# Designing a nanobody against a Halomonas phage tail assembly protein

Target, the phage tail assembly protein from Halomonas (possibly one domain of it): MDEHGTPEYLTYSGDGHCDIELDRMVTLASGVEVGALRMREPTVEDQVRHDEAKGSEAAKEIATMAHLCEMSPDDIKRLPLKSYKRLQEAYQGFLL

Starting nanobody, numbered sequentially along the chain: EVQLVESGGGLVQAGGSLRLSCVASGIDISSVIMAWYRQPPGNERDWVATIVGKSTYYADSVKGRFTVSRDNAKNTLYLQMNSLEPEDTATYYCWDHRHRIWGQGTLVTVSS

Structure prediction before any mutation:
Amino acid sequence: MDEHGTPEYLTYSGDGHCDIELDRMVTLASGVEVGALRMREPTVEDQVRHDEAKGSEAAKEIATMAHLCEMSPDDIKRLPLKSYKRLQEAYQGFLL
Amino acid sequence: EVQLVESGGGLVQAGGSLRLSCVASGIDISSVIMAWYRQPPGNERDWVATIVGKSTYYADSVKGRFTVSRDNAKNTLYLQMNSLEPEDTATYYCWDHRHRIWGQGTLVTVSS
Repeated sequence: MDEHGTPEYLTYSGDGHCDIELDRMVTLASGVEVGALRMREPTVEDQVRHDEAKGSEAAKEIATMAHLCEMSPDDIKRLPLKSYKRLQEAYQGFLL
Repeated sequence: EVQLVESGGGLVQAGGSLRLSCVASGIDISSVIMAWYRQPPGNERDWVATIVGKSTYYADSVKGRFTVSRDNAKNTLYLQMNSLEPEDTATYYCWDHRHRIWGQGTLVTVSS
């Protein structure tokens, strides 16, 4: 946690992004390896897309995370659950 | 339409350096996951390096020798390759993870 209560692995920028450091390297669907992800700030349009999407709430959330991080739903599904929790925390930080 | 065009390949002696460029059009590379791959002769494409946000990641075989970077004003991705070895001989491709597209490739040949 930094001095403002933000986890040290989350860095919010003034340009509307959050850089998310992962606890380990992960391999995305294409074989691309990353140790960090980047999420853009959700908009009302993103919420509408989520609300109009079909599928379970889990599938809709995964699709939303993929969109915000410039990845595919398959990329999100490959993440360790601990890495995915960091994405959820980053998303919540945009809503505060 | 998204296009990626690699350049900067050539013949270089072992121990030498090259800088590869990948000029993108139809996308803004500053916001996406970009990567370099290489395909040695007669082999499959192997991941080399990734850039996401301000962070960079490298395959073990190139760590400390290769540096990926980008120039957002020129919409160009770079791969600086130092201390080149014959095993680095390959066609190098840039990859746009969001759009799932490759460039045409640029050949790097490292002679001993």

All structures and binding outcomes here are predictions from modelled complexes, not measurements.

## 1. Positions 33, 57 and 100

Q: The binder's Ile33 (CDR1) touches target Met71. Its Tyr57 (CDR2) lies against target Met25 and Val34 to Ala36, with backbone hydrogen bonds, and its Arg100 (CDR3) bonds to target Ser72 and Asp75. What follows from Ile33 to Val, Tyr57 to Leu and Arg100 to Asn?

A: The modelled interface deteriorates sharply, and no reliable pose emerges. Losing an aromatic ring and a salt bridge together may be too costly.

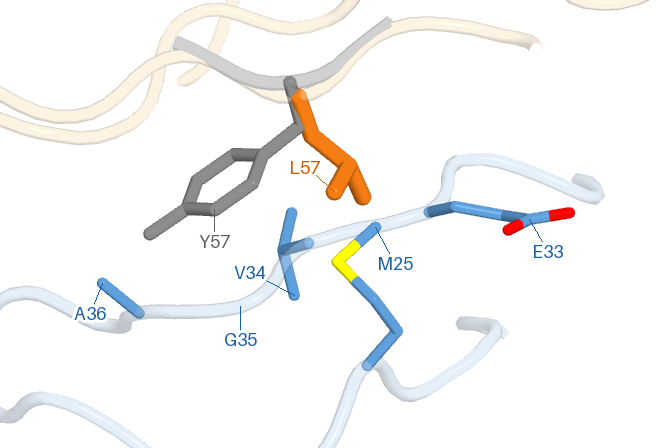
Tyr57 to Leu, overlaid on the earlier pose near target Met25 and Glu33 to Ala36, with the old side chain gray, the new one orange and the target blue. In every panel, a dashed line is a polar contact in that particular model; the discussion ignores those that don't recur across predictions.

## 2. Positions 57 and 95

Q: The binder's Trp95 (CDR3) rests on target Ser30. How does Trp95 to Ser fare alongside Tyr57 to Met?

A: The pair is computed to be highly unfavorable, leaving the binder's placement uncertain. Both changes remove aromatic surface, and either could be responsible.

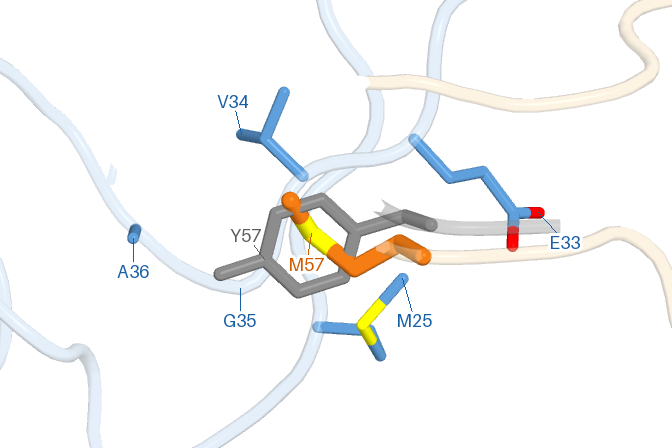
Tyr57 to Met near target Met25 and Glu33 to Ala36.

## 3. Positions 50 and 54

Q: In CDR2, Thr50 touches target Val32 and Val34 and hydrogen-bonds to the backbone of Glu33, while Lys54 has no lasting partner. What about Thr50 to Ile with Lys54 to Leu?

A: This variant is predicted to destabilize the complex greatly and has no dependable pose. Isoleucine suits valine neighbors, but probably cannot replace a hydroxyl facing the strand's backbone.

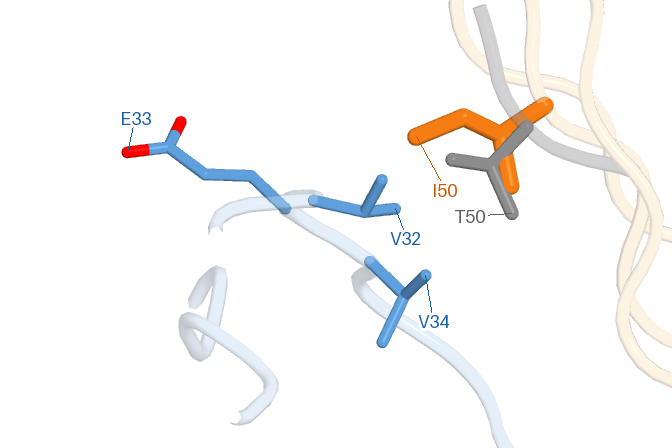
Thr50 to Ile beside target Val32, Glu33 and Val34.

## 4. Positions 50 and 57

Q: The binder's Thr50 and Tyr57 both bond to the target backbone between Glu33 and Ala36. What happens with Thr50 to Lys and Tyr57 to Met?

A: The modelled interface deteriorates severely, with no convincing pose. Long, flexible side chains may fit this stretch poorly.

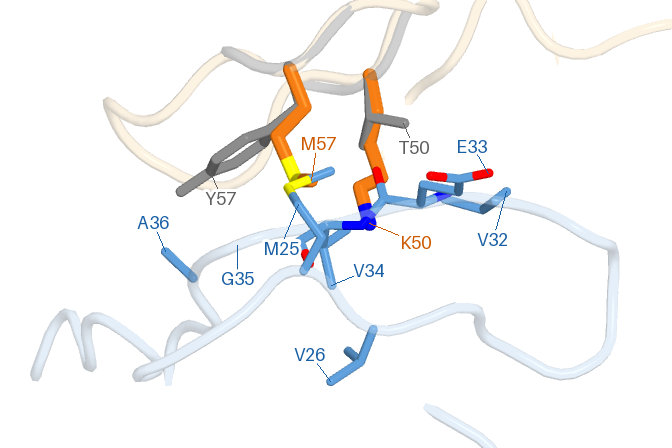
Tyr57 to Met and Thr50 to Lys, overlaid on the earlier pose near target Met25 and Val32 to Ala36.

## 5. Positions 57 and 98

Q: The binder's Arg98 (CDR3) forms a salt bridge with target Glu70. What comes of Arg98 to Ser together with Tyr57 to Ser?

A: The pair is predicted to stabilize the complex and becomes the working design. Ser98 still touches target Glu70, now hydrogen-bonding to its backbone. Ser57 keeps target Met25 and the Gly35 backbone bond but gives up Val34 and Ala36. The binder's Thr50 also loses target Val34, and its Trp95 loses target Ser30. The new backbone bond may outweigh these losses, though neither change is isolated.

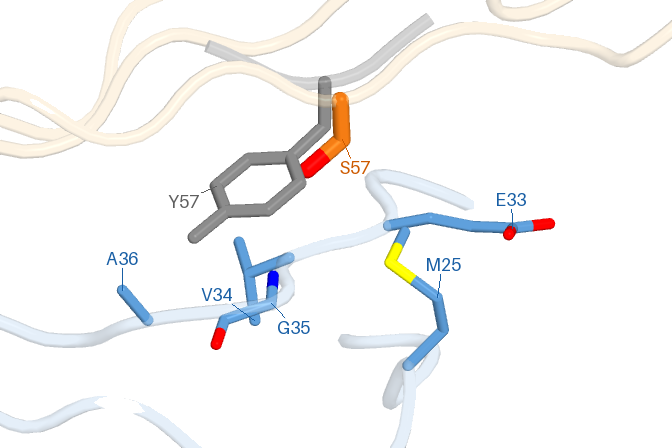
Tyr57 to Ser near target Met25 and Glu33 to Ala36.

## 6. Positions 31, 53 and 100

Q: The binder's Ser31 (CDR1) grazes target Glu70, Gly53 (CDR2) grazes target Asp19 and Arg38, and Arg100 bonds to target Ser72 and Asp75. What do Ser31 to Val, Gly53 to Ser and Arg100 to Tyr bring?

A: The modelled interface improves, and all three carry forward. Val31 and Ser53 lie against target Arg38, and Ser53 hydrogen-bonds to target Asp19. Tyr100 only brushes the target. The binder's Trp95 regains target Ser30, while the binder's own Ser30 loses a backbone bond to target Arg38. A closer fit around Asp19 and Arg38 plausibly repays the lost salt bridge.

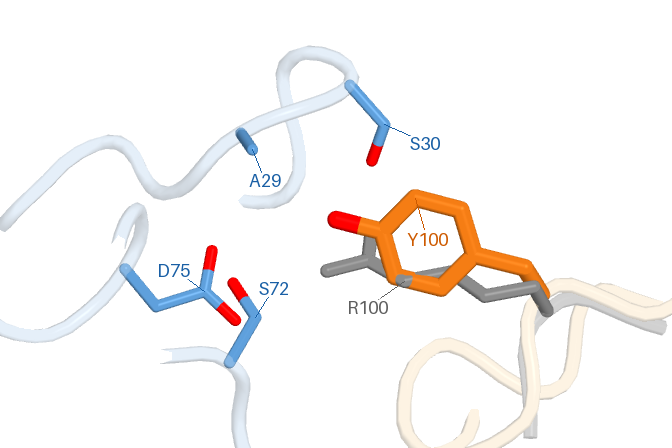
Arg100 to Tyr near target Ala29, Ser30, Ser72 and Asp75.

## 7. Positions 30 and 35

Q: In CDR1, Ser30 is only just within reach of target Arg38, as Ala35 is of target Val32. What is the effect of Ser30 to Gly and Ala35 to Thr?

A: It is computed to be very unfavorable, with no trustworthy pose. Such faint contacts do not explain this; glycine might loosen the loop, or threonine crowd its neighbors.

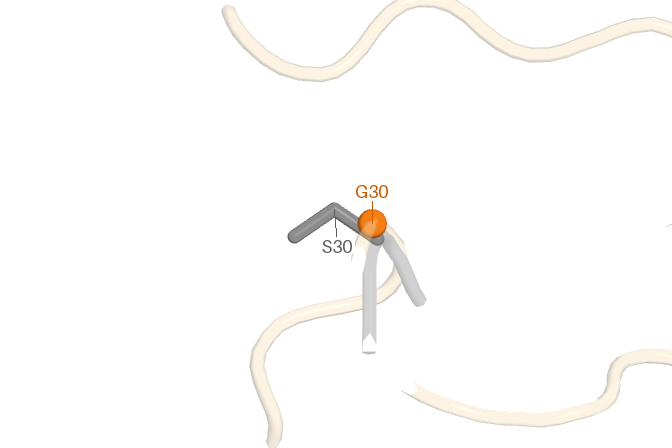
The binder's Ser30 to Gly, with no target residue close enough to draw.

## 8. Positions 31, 97 and 98

Q: The binder's His97 (CDR3) sits against target Leu28, Ala29 and Val32 and hydrogen-bonds to target Ser30 and Asp75. Its Val31 touches target Arg38, and its Ser98 holds target Glu70. How do Val31 to Ser, His97 to Phe and Ser98 to Arg perform?

A: They are predicted to destabilize the complex strongly, and the pose becomes uncertain. Phenylalanine cannot make histidine's side-chain hydrogen bonds, and the two reversions may add to the cost.

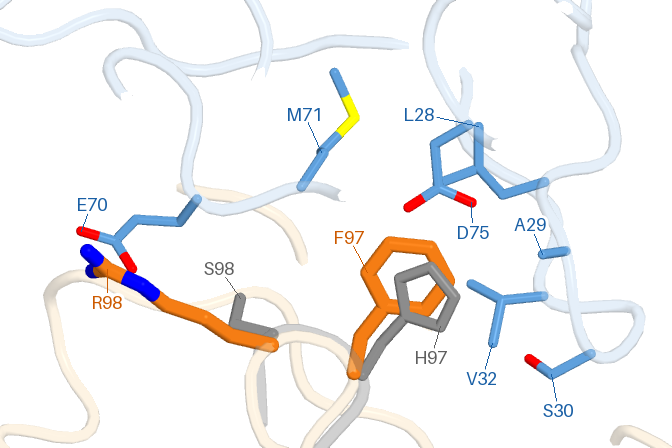
His97 to Phe and Ser98 to Arg, overlaid on the earlier pose near target Leu28, Ser30, Glu70 and Asp75.

## 9. Positions 33, 52 and 95

Q: The binder's Ile33 meets target Met71, Val52 (CDR2) meets target Val34 and Leu37, and Trp95 meets target Ser30. Where do Ile33 to Val, Val52 to Gln and Trp95 to Val lead?

A: The modelled interface deteriorates drastically, with no settled pose. Two side chains shrink and a polar one faces a greasy patch, so hydrophobic packing probably suffers.

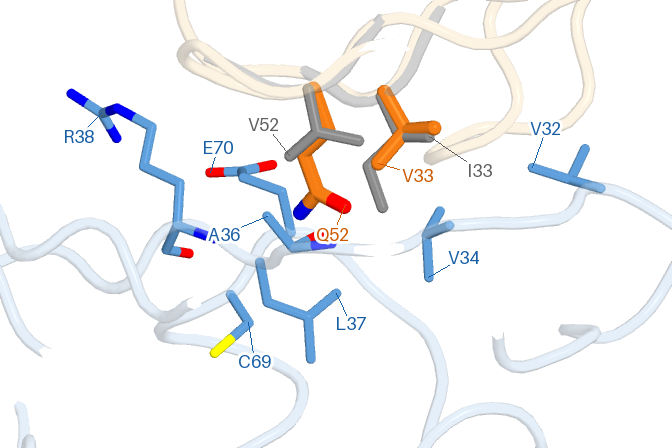
Val52 to Gln and Ile33 to Val, overlaid on the earlier pose near target Val34, Leu37, Cys69 and Glu70.

## 10. Positions 98 and 100

Q: The binder's Ser98 bonds to the backbone of target Glu70, and Tyr100 skims target Ala29, Ser72 and Asp75. What if Ser98 to Arg and Tyr100 to Arg restore the starting residues?

A: The result is computed to be far less favorable, and no reliable pose appears. Both arginines once made salt bridges, so complementary charge seems insufficient in this altered setting.

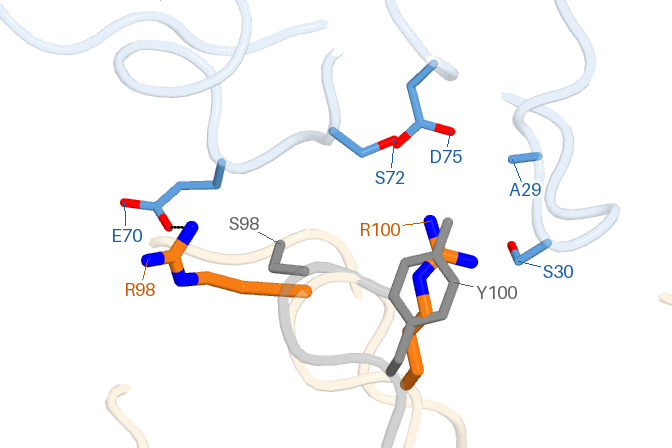
Tyr100 to Arg and Ser98 to Arg near target Ser30, Glu70, Ser72 and Asp75.

## 11. Positions 50, 57 and 98

Q: The binder's Thr50 contacts target Val32 and the Glu33 backbone, Ser57 touches target Met25, and Ser98 holds target Glu70. What results from Thr50 to Tyr, Ser57 to Asn and Ser98 to Ala?

A: The complex is predicted to be greatly destabilized, with no credible pose. Tyrosine may be too bulky at position 50, and alanine lacks serine's hydroxyl.

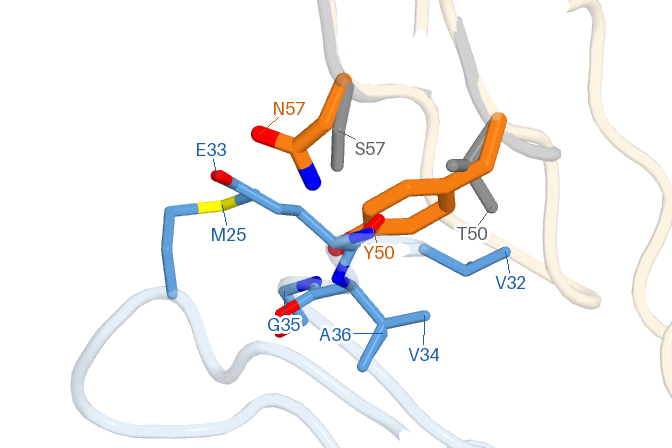
Thr50 to Tyr and Ser57 to Asn, overlaid on the earlier pose near target Met25 and Val32 to Ala36.

## 12. Positions 30 and 50

Q: The binder's Ser30 grazes target Arg38, and Thr50 sits on target Val32 and Glu33. How does the model respond to Ser30 to Tyr and Thr50 to Asn?

A: The modelled interface deteriorates markedly. Yet Tyr30 touches target His17 and hydrogen-bonds to target Asp15 and Arg38, and Asn50 keeps threonine's contacts. Elsewhere, binder Val31 leaves target Arg38, framework Tyr37 loses its bond to the target Val32 backbone, and binder Ser57 trades target Met25 for the Glu33 backbone. Binder Arg70 also nears the like-charged target Arg38. The new contacts may come at the price of shifting the whole binder.

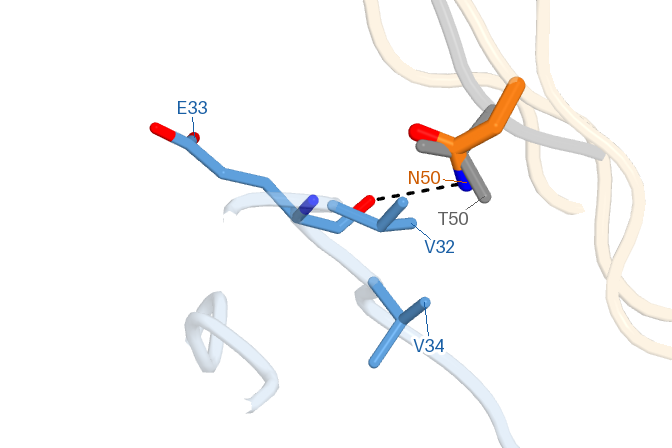
Thr50 to Asn beside target Val32, Glu33 and Val34.

## 13. Positions 31 and 53

Q: The binder's Val31 and Ser53 both touch target Arg38, and Ser53 bonds to target Asp19. What do Val31 to Ser and Ser53 to Arg do?

A: They are computed to be strongly unfavorable, and the pose is unresolved. Arginine could pair with Asp19, but may crowd and repel Arg38 just as valine's packing is removed.

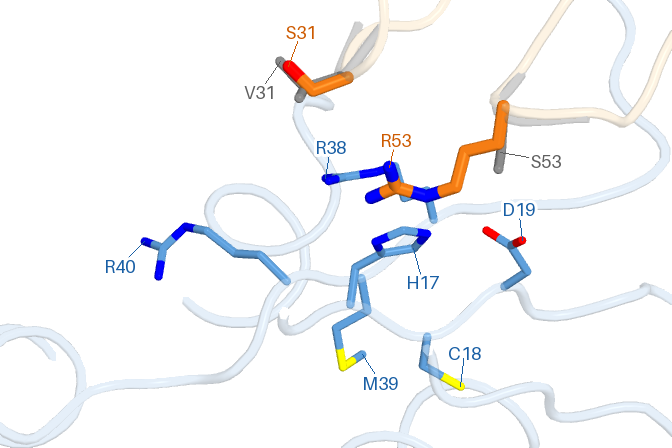
Ser53 to Arg and Val31 to Ser, overlaid on the earlier pose near target His17, Asp19, Arg38 and Arg40.

## 14. Positions 30 and 57

Q: The binder's Ser30 makes glancing contact with target Arg38, and Ser57 touches target Met25. What is the outcome of Ser30 to Glu with Ser57 to Tyr?

A: The modelled interface improves, giving a new working design. Tyr57 covers target Met25, Val34 and Gly35 and hydrogen-bonds to the Ala36 backbone. Glu30 sits near the like-charged target Asp15, which offers no obvious benefit. The restored ring is the likelier contributor, suggesting that variant 5 gained mainly from Ser98, though neither inference is tested alone.

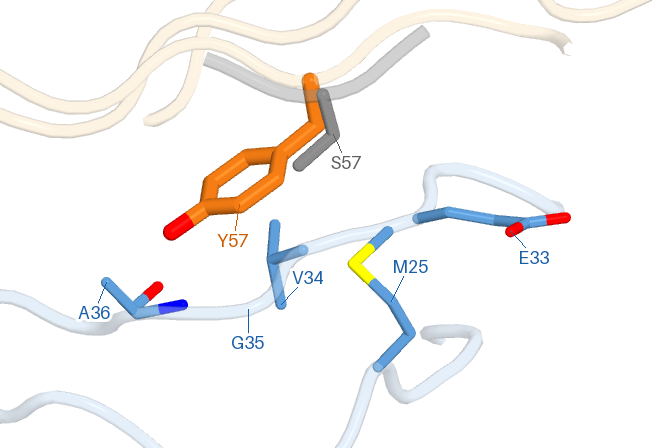
Ser57 to Tyr near target Met25 and Glu33 to Ala36.

## 15. Positions 97 and 100

Q: The binder's His97 contacts target Leu28, Ser30, Val32 and Asp75, and Tyr100 now leans on target Ser30. How do His97 to Gln and Tyr100 to Ser compare?

A: They are predicted to destabilize the complex. Gln97 keeps the hydrogen bonds to target Ser30 and Asp75 but packs only against Leu28 and Val32, and Ser100 has no stable contact. Binder Ile33, Val52 and Trp95 also lose interactions. The rings probably supply a fit that hydrogen bonds alone cannot.

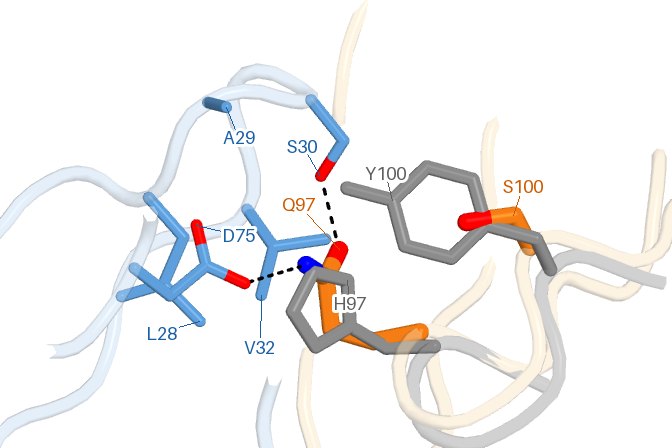
His97 to Gln and Tyr100 to Ser near target Leu28, Ser30, Val32 and Asp75.

## 16. Positions 98 and 100

Q: With binder Ser98 on target Glu70 and binder Tyr100 on target Ser30, what follows from Ser98 to Asp and Tyr100 to Glu?

A: The variant is computed to be highly unfavorable and lacks a dependable pose. The new acids are probably repelled by target Glu70 and Asp75.

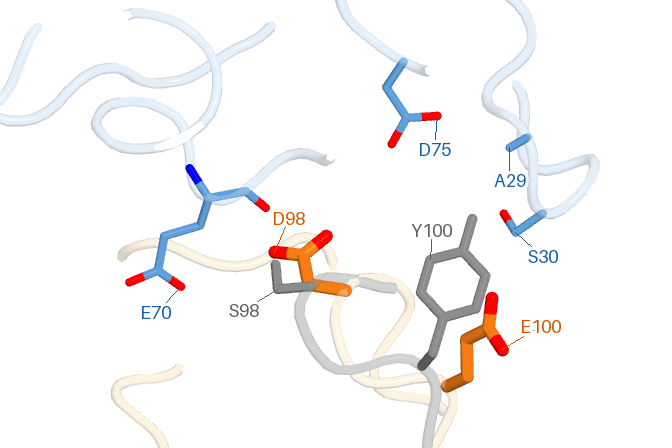
Ser98 to Asp and Tyr100 to Glu near target Ala29, Ser30, Glu70 and Asp75.

## What the predictions favor

Variant 14 is the best design, with a confidently modelled interface predicted to be far more favorable than the starting one. It carries Ser30 to Glu, Ser31 to Val, Gly53 to Ser, Arg98 to Ser and Arg100 to Tyr.

Final sequence: EVQLVESGGGLVQAGGSLRLSCVASGIDIEVVIMAWYRQPPGNERDWVATIVSKSTYYADSVKGRFTVSRDNAKNTLYLQMNSLEPEDTATYYCWDHSHYIWGQGTLVTVSS

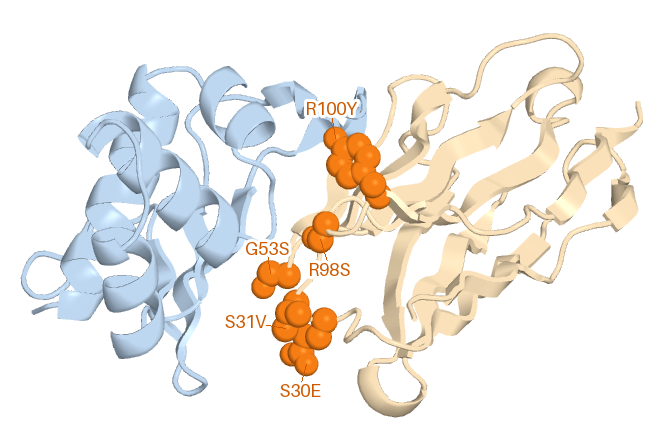
The final complex, with the target pale blue, the binder pale orange and side chains that differ from the start as orange spheres.

Along the target's stretch from Ser30 to Leu37, the predictions favor backbone hydrogen bonds backed by hydrophobic packing. The binder supplies these through framework Tyr37 and Trp47, compact Thr50, nonpolar Val52 and aromatic Tyr57, with serine also tolerated at 57. Nearby, its Ile33 covers target Met71.

Around target Asp19 and Arg38, they favor a small hydrophobic residue at binder position 31 and a small hydroxyl at 53. In CDR3, they favor the rings of Trp95, His97 and Tyr100 around target Ser30, with His97 also bonding to target Asp75 and Ser98 to the target Glu70 backbone.

They argue against replacing binder Thr50, stripping the CDR3 rings, placing arginine at 53, or giving both 98 and 100 the same charge, whether positive or negative. Because every variant combines changes, these preferences for individual positions remain inferences.